# Side-chain replacements in a minibinder against a TolC family protein

The target is a TolC family protein from Burkholderia gladioli.

Target sequence: MSGDLSIADILRNPIGTIAGSLALPFIQFNTADLTIRSSKATYDLAVVNFRKSLYQALADAETAIASYCESAIEVSARQRSLTAARTAETLAEVRYRAGSTSLTDWLSLQQSRQTTELQLQQAILNQYVNMLTLYVAIGGDPQGQDVAAES

Starting binder sequence: GHRLKKAAKKYIKEIEENFDSMTAEELYAIVKELYKIAIEESSEDDSDDEELIKRALRILVMILEIAMGSGLPLPKKVKITVLDLVKFIVNN

Backbone model:
């Protein structure tokens, strides 16, 4: 099977329920308003339904925004950790070549740096996923088209 | 608010007339000004609708800031959402 997993495939599968969460309540309200103004009871129900939908969409958008912001903070923290791990590894290499420390000490710090690199890569991927999740939540299509198929 | 409705009414025309050409930066400026006015007119007696409008404006400001920084295209649905919110403000 091909190793080309497109980002659009990922986003459409795991986040289809987020699509349209913010835009949909305004579209439904405006459509209903045009057709319903002749009946007060029907209009009042449409307003209540609009408010419920909007509260839900705003909460989902706020959660997605918060997740994106937290992931950006984590990437920055992981970058600082990697810088520190690289420095420690480099210092241990110099000391080993000078005979001042053991090979085991140097290799332990090399392994720690490698682990920190993987953690940074995971954080960057998570940030990208959170950004695309938010983008789809506001009605975007990661391939540069509006979401034509309703979820 | 009176000031919010007046500003919103002005921006309906601007968004409609420039819908296809409007950039994320231009839409951001509009939404940010509406949010500023909504906050300036805010009181402890605000209705549930007034609080909902402020919350929606704040979220749209944040979404537009992310869109401007992301390099991804501005979805047309964001423009539609802003226009519909602005119309909601004028009518309520």
């Amino acid at each position: 099977m091909s190793g080309d997993l497109s980002i659009a495939d990922i986003l459409r599968n795991p986040i289809g329920t987020i699509a349209g969460s913010l835009a949909l309540p305004f579209i439904q309200f405006n459509t209903a308003d045009l057709t319903i103004r002749s009946s007060k009871a029907t209009y009042d129900l449409a307003v209540v339904n609009f408010r419920k939908s909007l509260y839900q969409a705003l909460a989902d958008a706020e959660t997605a925004i918060a997740s994106y912001c937290e992931s950006a903070i984590e990437v920055s923290a992981r970058q600082r950790s990697l810088t520190a791990a690289r420095t420690a590894e480099t210092l241990a290499e110099v000391r080993y070549r000078a005979g001042s420390t053991s090979l085991t000490d140097w290799l332990s710090l090399q392994q720690s740096r490698q682990t920190t690199e993987l953690q940074l890569q995971q954080a960057i991927l998570n940030q990208y996923v959170n950004m695309l999740t938010l983008y789809v939540a506001i009605g975007g299509d990661p391939q540069g088209q509006d979401v034509a198929a309703e979820s | 608010g009176h000031r919010l409705k007046k500003a919103a009414k002005k921006y309906i025309k601007e968004i409609e007339e420039n819908f296809d050409s409007m950039t994320a930066e231009e839409l951001y400026a509009i939404v940010k000004e509406l949010y500023k006015i909504a906050i300036e007119e805010s009181s402890e007696d605000d209705s549930d609708d007034e609080e909902l409008i402020k919350r929606a404006l704040r979220i749209l400001v944040m979404i537009l800031e992310i869109a401007m920084g992301s390099g991804l295209p501005l979805p047309k649905k964001v423009k539609i959402t802003v226009l519909d919110l602005v119309k909601f403000i004028v009518n309520n």

All structures and outcomes described here are predictions from a model, and none has been checked by experiment.

## 1. D84E

The starting binder is the first template, the best design so far against which a mutant is judged. D84E lengthens its Asp84, in helix 4, which only grazes target Phe26, Ile27 and Asn30.

The result is a predicted gain, and this mutant becomes the template. Glu84 keeps the negative charge and reaches farther, but it finds no steady partner in this structure, so the contacts do not explain the gain.

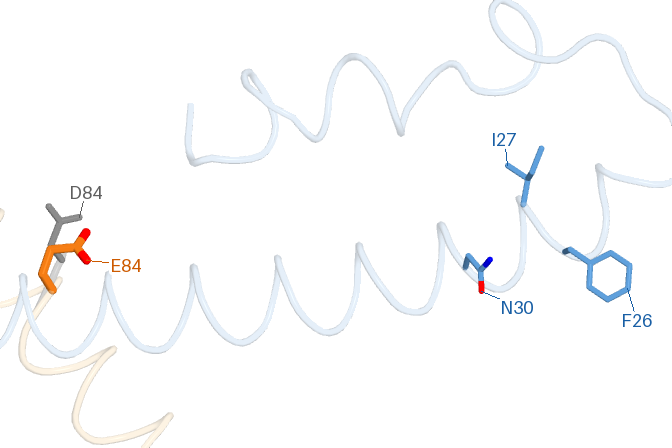
D84E beside target Phe26, Ile27 and Asn30, with the old side chain gray, the new one orange and target residues blue. The close-ups each come from a single predicted structure, whose polar contacts are dashed; the text follows the consensus of the predictions, so the two can differ.

## 2. D48E and M62Q

Both replacements lie in binder helix 3, where Asp48 has no lasting contact and Met62 rests against target Ile65.

The mutant is more likely to bind, by the model, and both replacements are kept. Glu48 forms a salt bridge with target Arg51, Gln62 stays against Ile65, and binder Ile53 meets target Phe26. The longer acid's reach is a plausible cause, although the two replacements are not separated here.

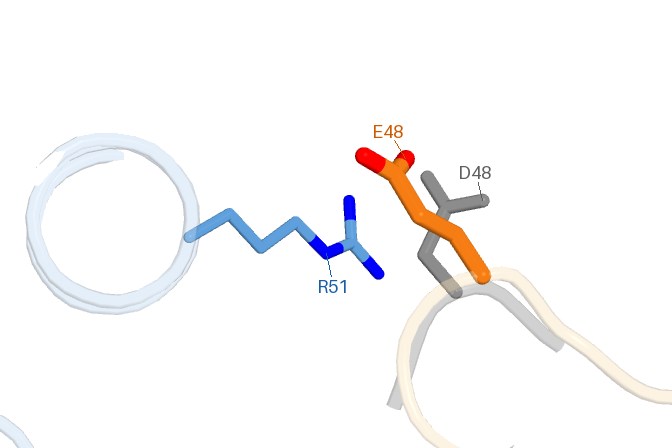
D48E beside target Arg51, with the old binder laid onto the new pose.

## 3. R55N

Binder Arg55, in helix 3, lies along target Leu58 and Glu62 and forms a salt bridge with the latter. R55N makes it short and neutral.

The prediction hardly moves, and the template stays. Asn55 only brushes Leu58, and the binder shifts, breaking its Glu48 salt bridge while bringing its Ala56 against target Leu54 and Leu58. New packing may offset the lost charge pairs.

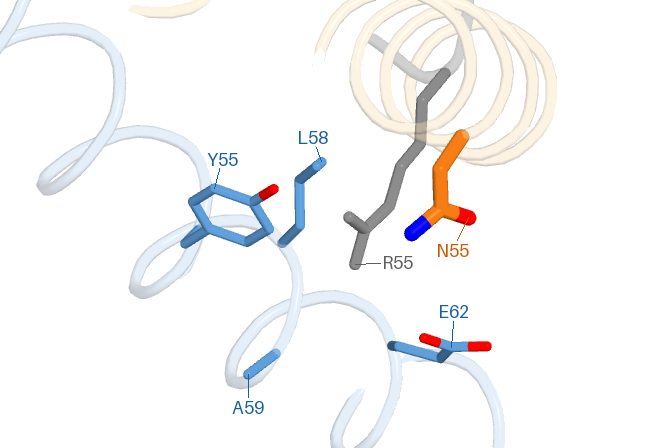
R55N with target Tyr55, Leu58, Ala59 and Glu62.

## 4. R55K and K77N

R55K puts a different positive side chain against target Leu58 and Glu62. K77N changes a helix 4 lysine that touches Gly139, in a target loop.

Together they are predicted to be harmless but no help, and neither is kept. Lys55 preserves the packing and salt bridge, while Asn77 hydrogen-bonds to the Gly139 backbone and touches target Gly140. Each seems an adequate substitute.

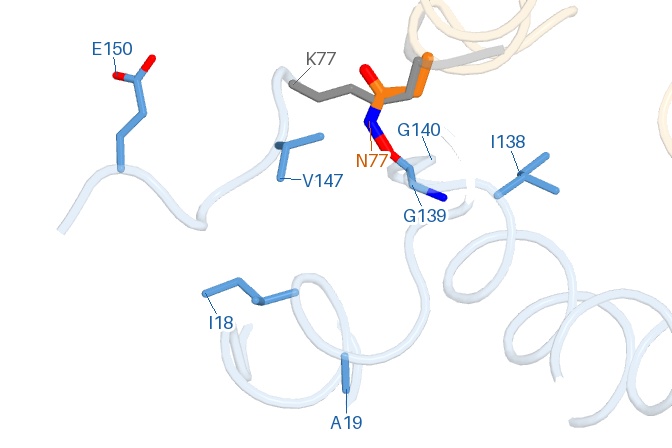
K77N with nearby target residues, including Ala19, Ile138, Gly139 and Gly140.

## 5. R58M and P75D

Binder Arg58, in helix 3, forms a salt bridge with target Glu62, and Pro75, in the following loop, sits against target Tyr135. They become methionine and aspartate.

There is no predicted gain or loss, so the template stands. Met58 has no steady partner, and Asp75 meets target Gly16. The binder moves toward target Ile15, Ile18 and Leu22 and gives up contacts with Ile65 and Ile138, perhaps trading one hydrophobic patch for another.

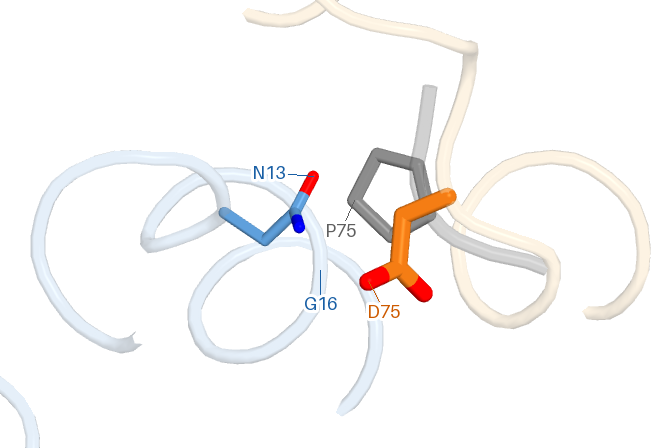
P75D near target Asn13 and Gly16, with the old binder superimposed on the new pose.

## 6. R58F and E84D

R58F puts an aromatic ring in place of the same partner of target Glu62. E84D shortens binder Glu84, which in the current template lies against target Phe26 and Ile27 and hydrogen-bonds to Asn30.

This pair is predicted to be harmful and is dropped. Phe58 makes no lasting contact. Asp84 retains Ile27 and a backbone hydrogen bond with Asn30, but loses Phe26 and the other bond to Asn30. Since mutant 1 favors glutamate here, the shorter acid probably contributes, though Phe58 may too.

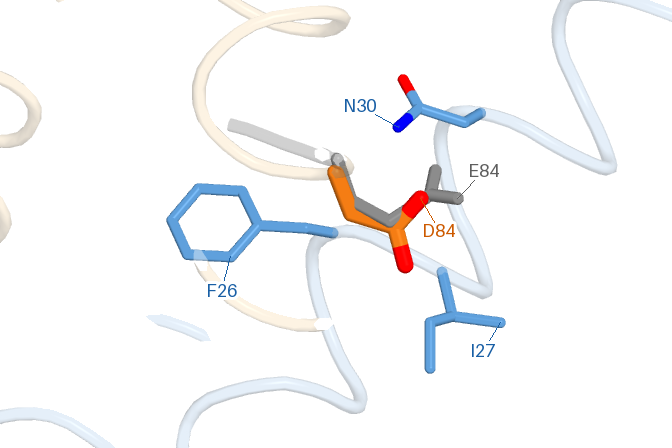
E84D with target Phe26, Ile27 and Asn30.

## 7. I59V and S70N

In binder helix 3, Ile59 nestles among target Leu58, Ala61, Glu62 and Ile65, while Ser70 just skims target Met131. The first is trimmed to valine and the second enlarged to asparagine.

A predicted gain follows, and both enter the template. Val59 retains Glu62 and Ile65, while Asn70 hydrogen-bonds to target Tyr68 and settles against Met131. The amide's added reach offers a likely explanation, but valine may also fit better.

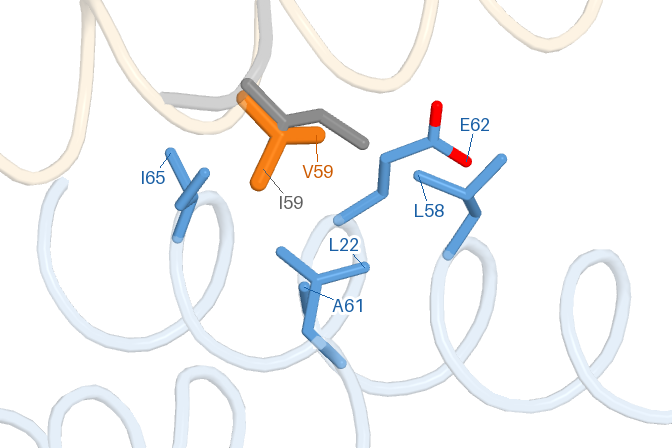
I59V among target Leu22, Leu58, Ala61, Glu62 and Ile65.

## 8. Q62M

Q62M returns methionine to the helix 3 position where binder Gln62 leans on target Ile65.

By the model, binding is about as likely as before, and Gln62 stays. Methionine covers the same Ile65, suggesting that the amide is dispensable. This also points toward D48E as the useful part of mutant 2.

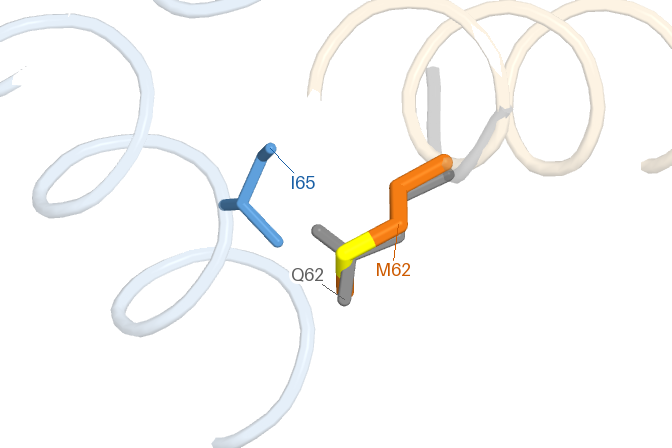
Q62M beside target Ile65.

## 9. V59L and E84Q

V59L enlarges the binder valine touching target Glu62 and Ile65. E84Q removes the charge from the glutamate that contacts target Ile27 and hydrogen-bonds to Asn30.

The mutant is less likely to bind, by the model, and is set aside. Leu59 adds target Leu58 and Ala61 to its neighbors, while Gln84 keeps its contacts except the backbone hydrogen bond with Asn30. Either an awkward leucine fit or the change at position 84 could be responsible; touching more residues need not mean fitting better.

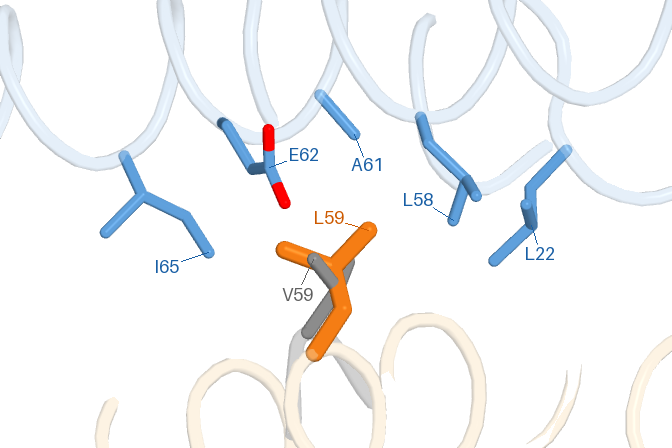
V59L among target Leu22, Leu58, Ala61, Glu62 and Ile65.

## 10. Q62R and T81L

Binder Gln62, against target Ile65, becomes arginine. Thr81, which faces target Leu22 and Ala23 from binder helix 4, becomes leucine.

The predicted effect is neutral, and the template is unchanged. Arg62 still touches Ile65, and Leu81 extends to target Phe26. The binder shifts, however, and its Leu60 leaves target Leu22, which may cancel any benefit from the extra hydrophobic surface.

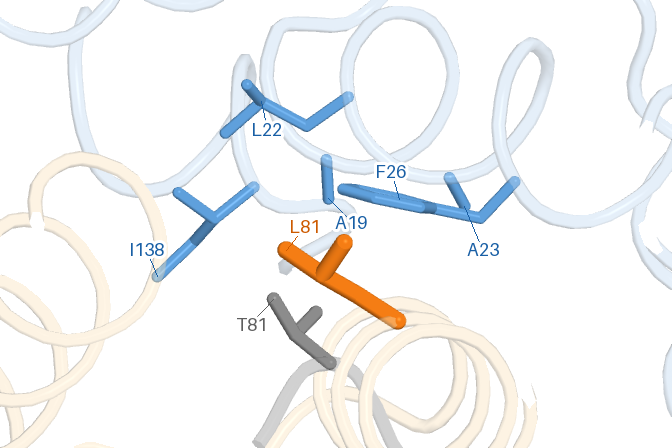
T81L with target Ala19, Leu22, Ala23, Phe26 and Ile138.

## 11. V59L and E84S

Leucine again replaces binder Val59, beside target Glu62 and Ile65. This time binder Glu84, the partner of target Ile27 and Asn30, becomes serine.

The outcome is a predicted loss, and neither is carried forward. Ser84 loses the hydrogen bonds to Asn30, probably because it is too short. Leu59 adds target Ala61, while binder Gln62 parts from Ile65. Both V59L mutants also alter position 84, so leucine's own effect remains unknown.

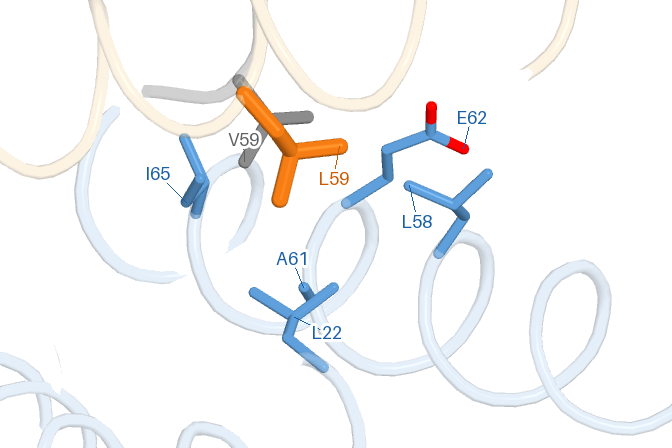
V59L surrounded by target Leu22, Leu58, Ala61, Glu62 and Ile65.

## 12. R55G and R58L

Binder Arg55 and Arg58 both form salt bridges with target Glu62, and Arg55 also lies across target Leu58. They become glycine and leucine, respectively.

These replacements are predicted to be harmful, and the template keeps its arginines. Neither new residue makes firm contact, and in the shifted pose binder Glu48 loses its hold on target Tyr55. Mutants 3 and 5 each tolerate losing one arginine, so Glu62 may need a positive partner from either position. Glycine could also destabilize the helix.

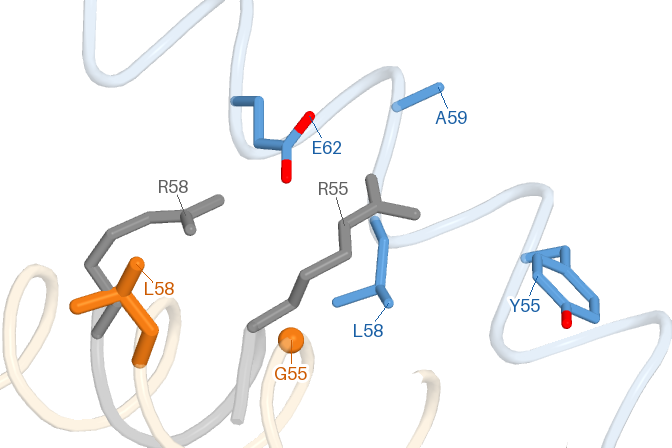
R55G and R58L opposite target Tyr55, Leu58, Ala59 and Glu62.

## 13. G1S and Q62R

G1S changes the binder's first residue, which has no steady target contact. Q62R replaces the glutamine next to target Ile65.

The pair is predicted to be harmless, without improving on the template, and is not retained. Ser1 remains unengaged, and Arg62 rests on Ile65. Methionine, glutamine and arginine all have a flexible carbon stem, which may be all this contact needs.

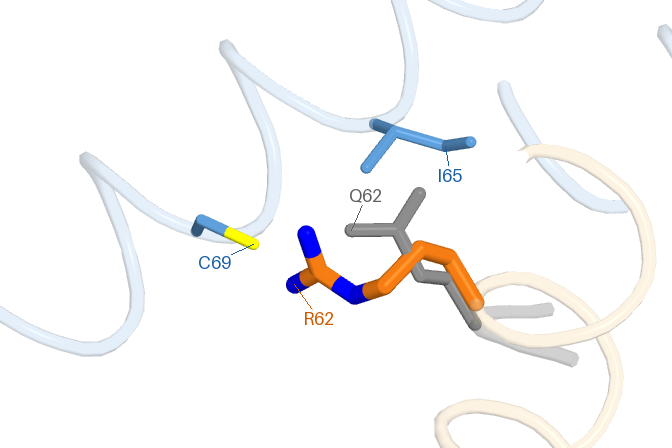
Q62R near target Ile65 and Cys69.

## 14. L72I

Binder Leu72, in the loop between helices 3 and 4, lies against target Met131 and Tyr135. L72I moves its branch point without changing its size.

The model sees little difference, so leucine stays. Ile72 touches the same residues, suggesting that hydrophobic bulk matters more here than exact shape.

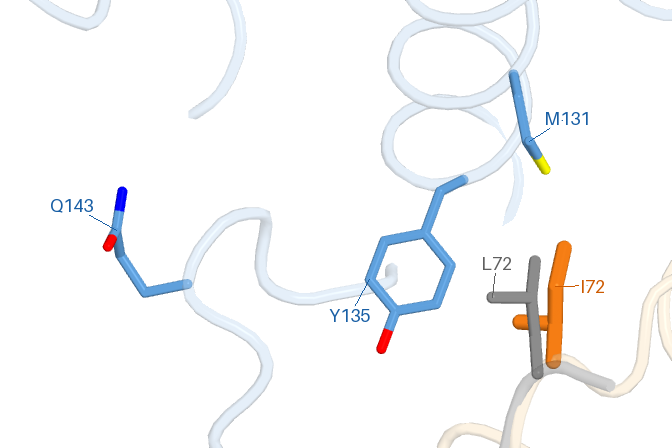
L72I with target Met131, Tyr135 and Gln143.

## 15. L85V

L85V shortens a leucine in binder helix 4 that sits against target Phe26.

Neither a gain nor a loss is predicted, and the template holds. Val85 still reaches Phe26, and binder Ile53 now joins it there. The aromatic ring apparently remains well enough covered.

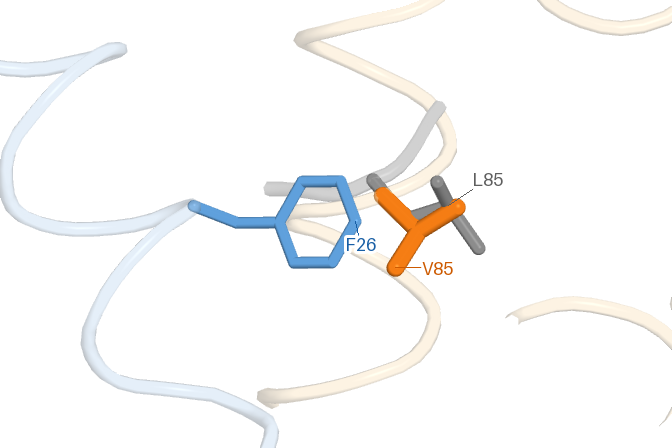
L85V beside target Phe26.

## 16. I12E

I12E introduces a charge into binder helix 1, where Ile12 has no lasting contact with the target.

The mutant is about as likely to bind as the template, by the model, and is not adopted. Glu12 also lies away from the target, which probably explains the indifference. Elsewhere, binder Val59 and Pro73 pick up target Leu58 and Tyr135, respectively, to no evident benefit.

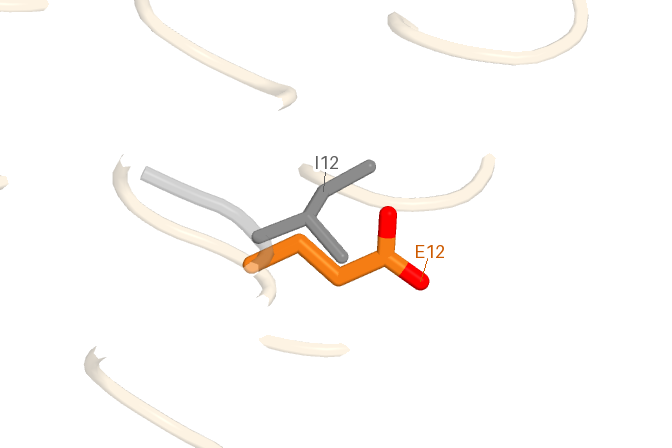
I12E, with no target residue close enough to be drawn.

## 17. A67L

Binder Ala67, in helix 3, touches target Tyr135. A67L exchanges its methyl group for a larger, branched hydrophobic side chain.

The replacement is predicted to be helpful and joins the template. Leu67 reaches both Tyr135 and target Ile138. Binder Val59, Ile66 and Pro75 gain contacts with target Leu58, Ile65 and Ile138, respectively, although binder Leu60 leaves target Leu22. Leucine likely fills nonpolar space that alanine leaves open.

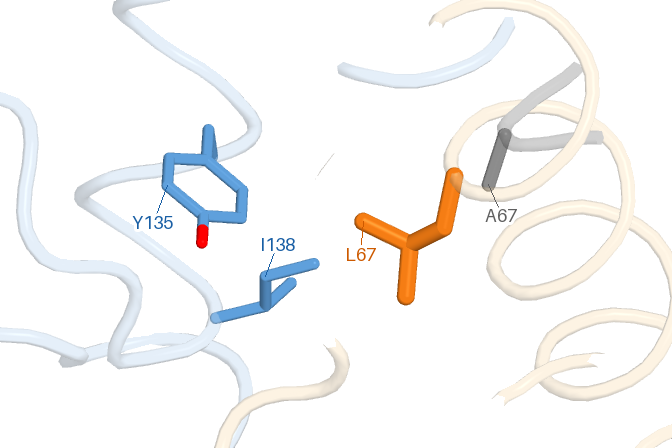
A67L against target Tyr135 and Ile138.

## The best design

Mutant 17 is the best overall, carrying D48E, I59V, M62Q, A67L, S70N and D84E. It shows a large predicted gain over the starting binder, and the model is confident in its interface.

Final binder sequence: GHRLKKAAKKYIKEIEENFDSMTAEELYAIVKELYKIAIEESSEDDSEDEELIKRALRVLVQILEILMGNGLPLPKKVKITVLELVKFIVNN

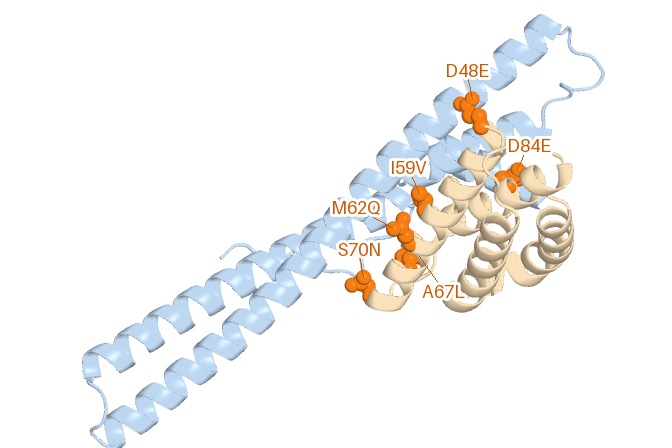
The whole final complex, with the target pale blue, the binder pale orange and side chains that differ from the start as orange spheres.

## What this target wants from a binder

The predictions favor a hydrophobic face built from binder helices 3 and 4 and their connecting loop. Leucine is preferred to alanine at binder position 67, where it joins Ile63, Leu72, Pro75 and Val78 around target Tyr135 and Ile138. Binder Leu52, Ile66 and Phe88 also line the interface, though no mutant tests them, and positions 72 and 85 accept similar nonpolar side chains.

Around this face, the model favors polar side chains with enough reach: glutamate at binder position 48 for target Arg51, glutamate at 84 near target Asn30, and a positive residue facing target Glu62, supplied by Arg55 in the final complex. Asparagine at 70, bonding to target Tyr68, is favored together with valine at 59. Binder position 62 accepts several long side chains.

The predictions argue against removing the arginines at 55 and 58 together, and against shortening or neutralizing Glu84, although each such loss involves a double replacement. Leucine at 59 is suspect with the same caveat.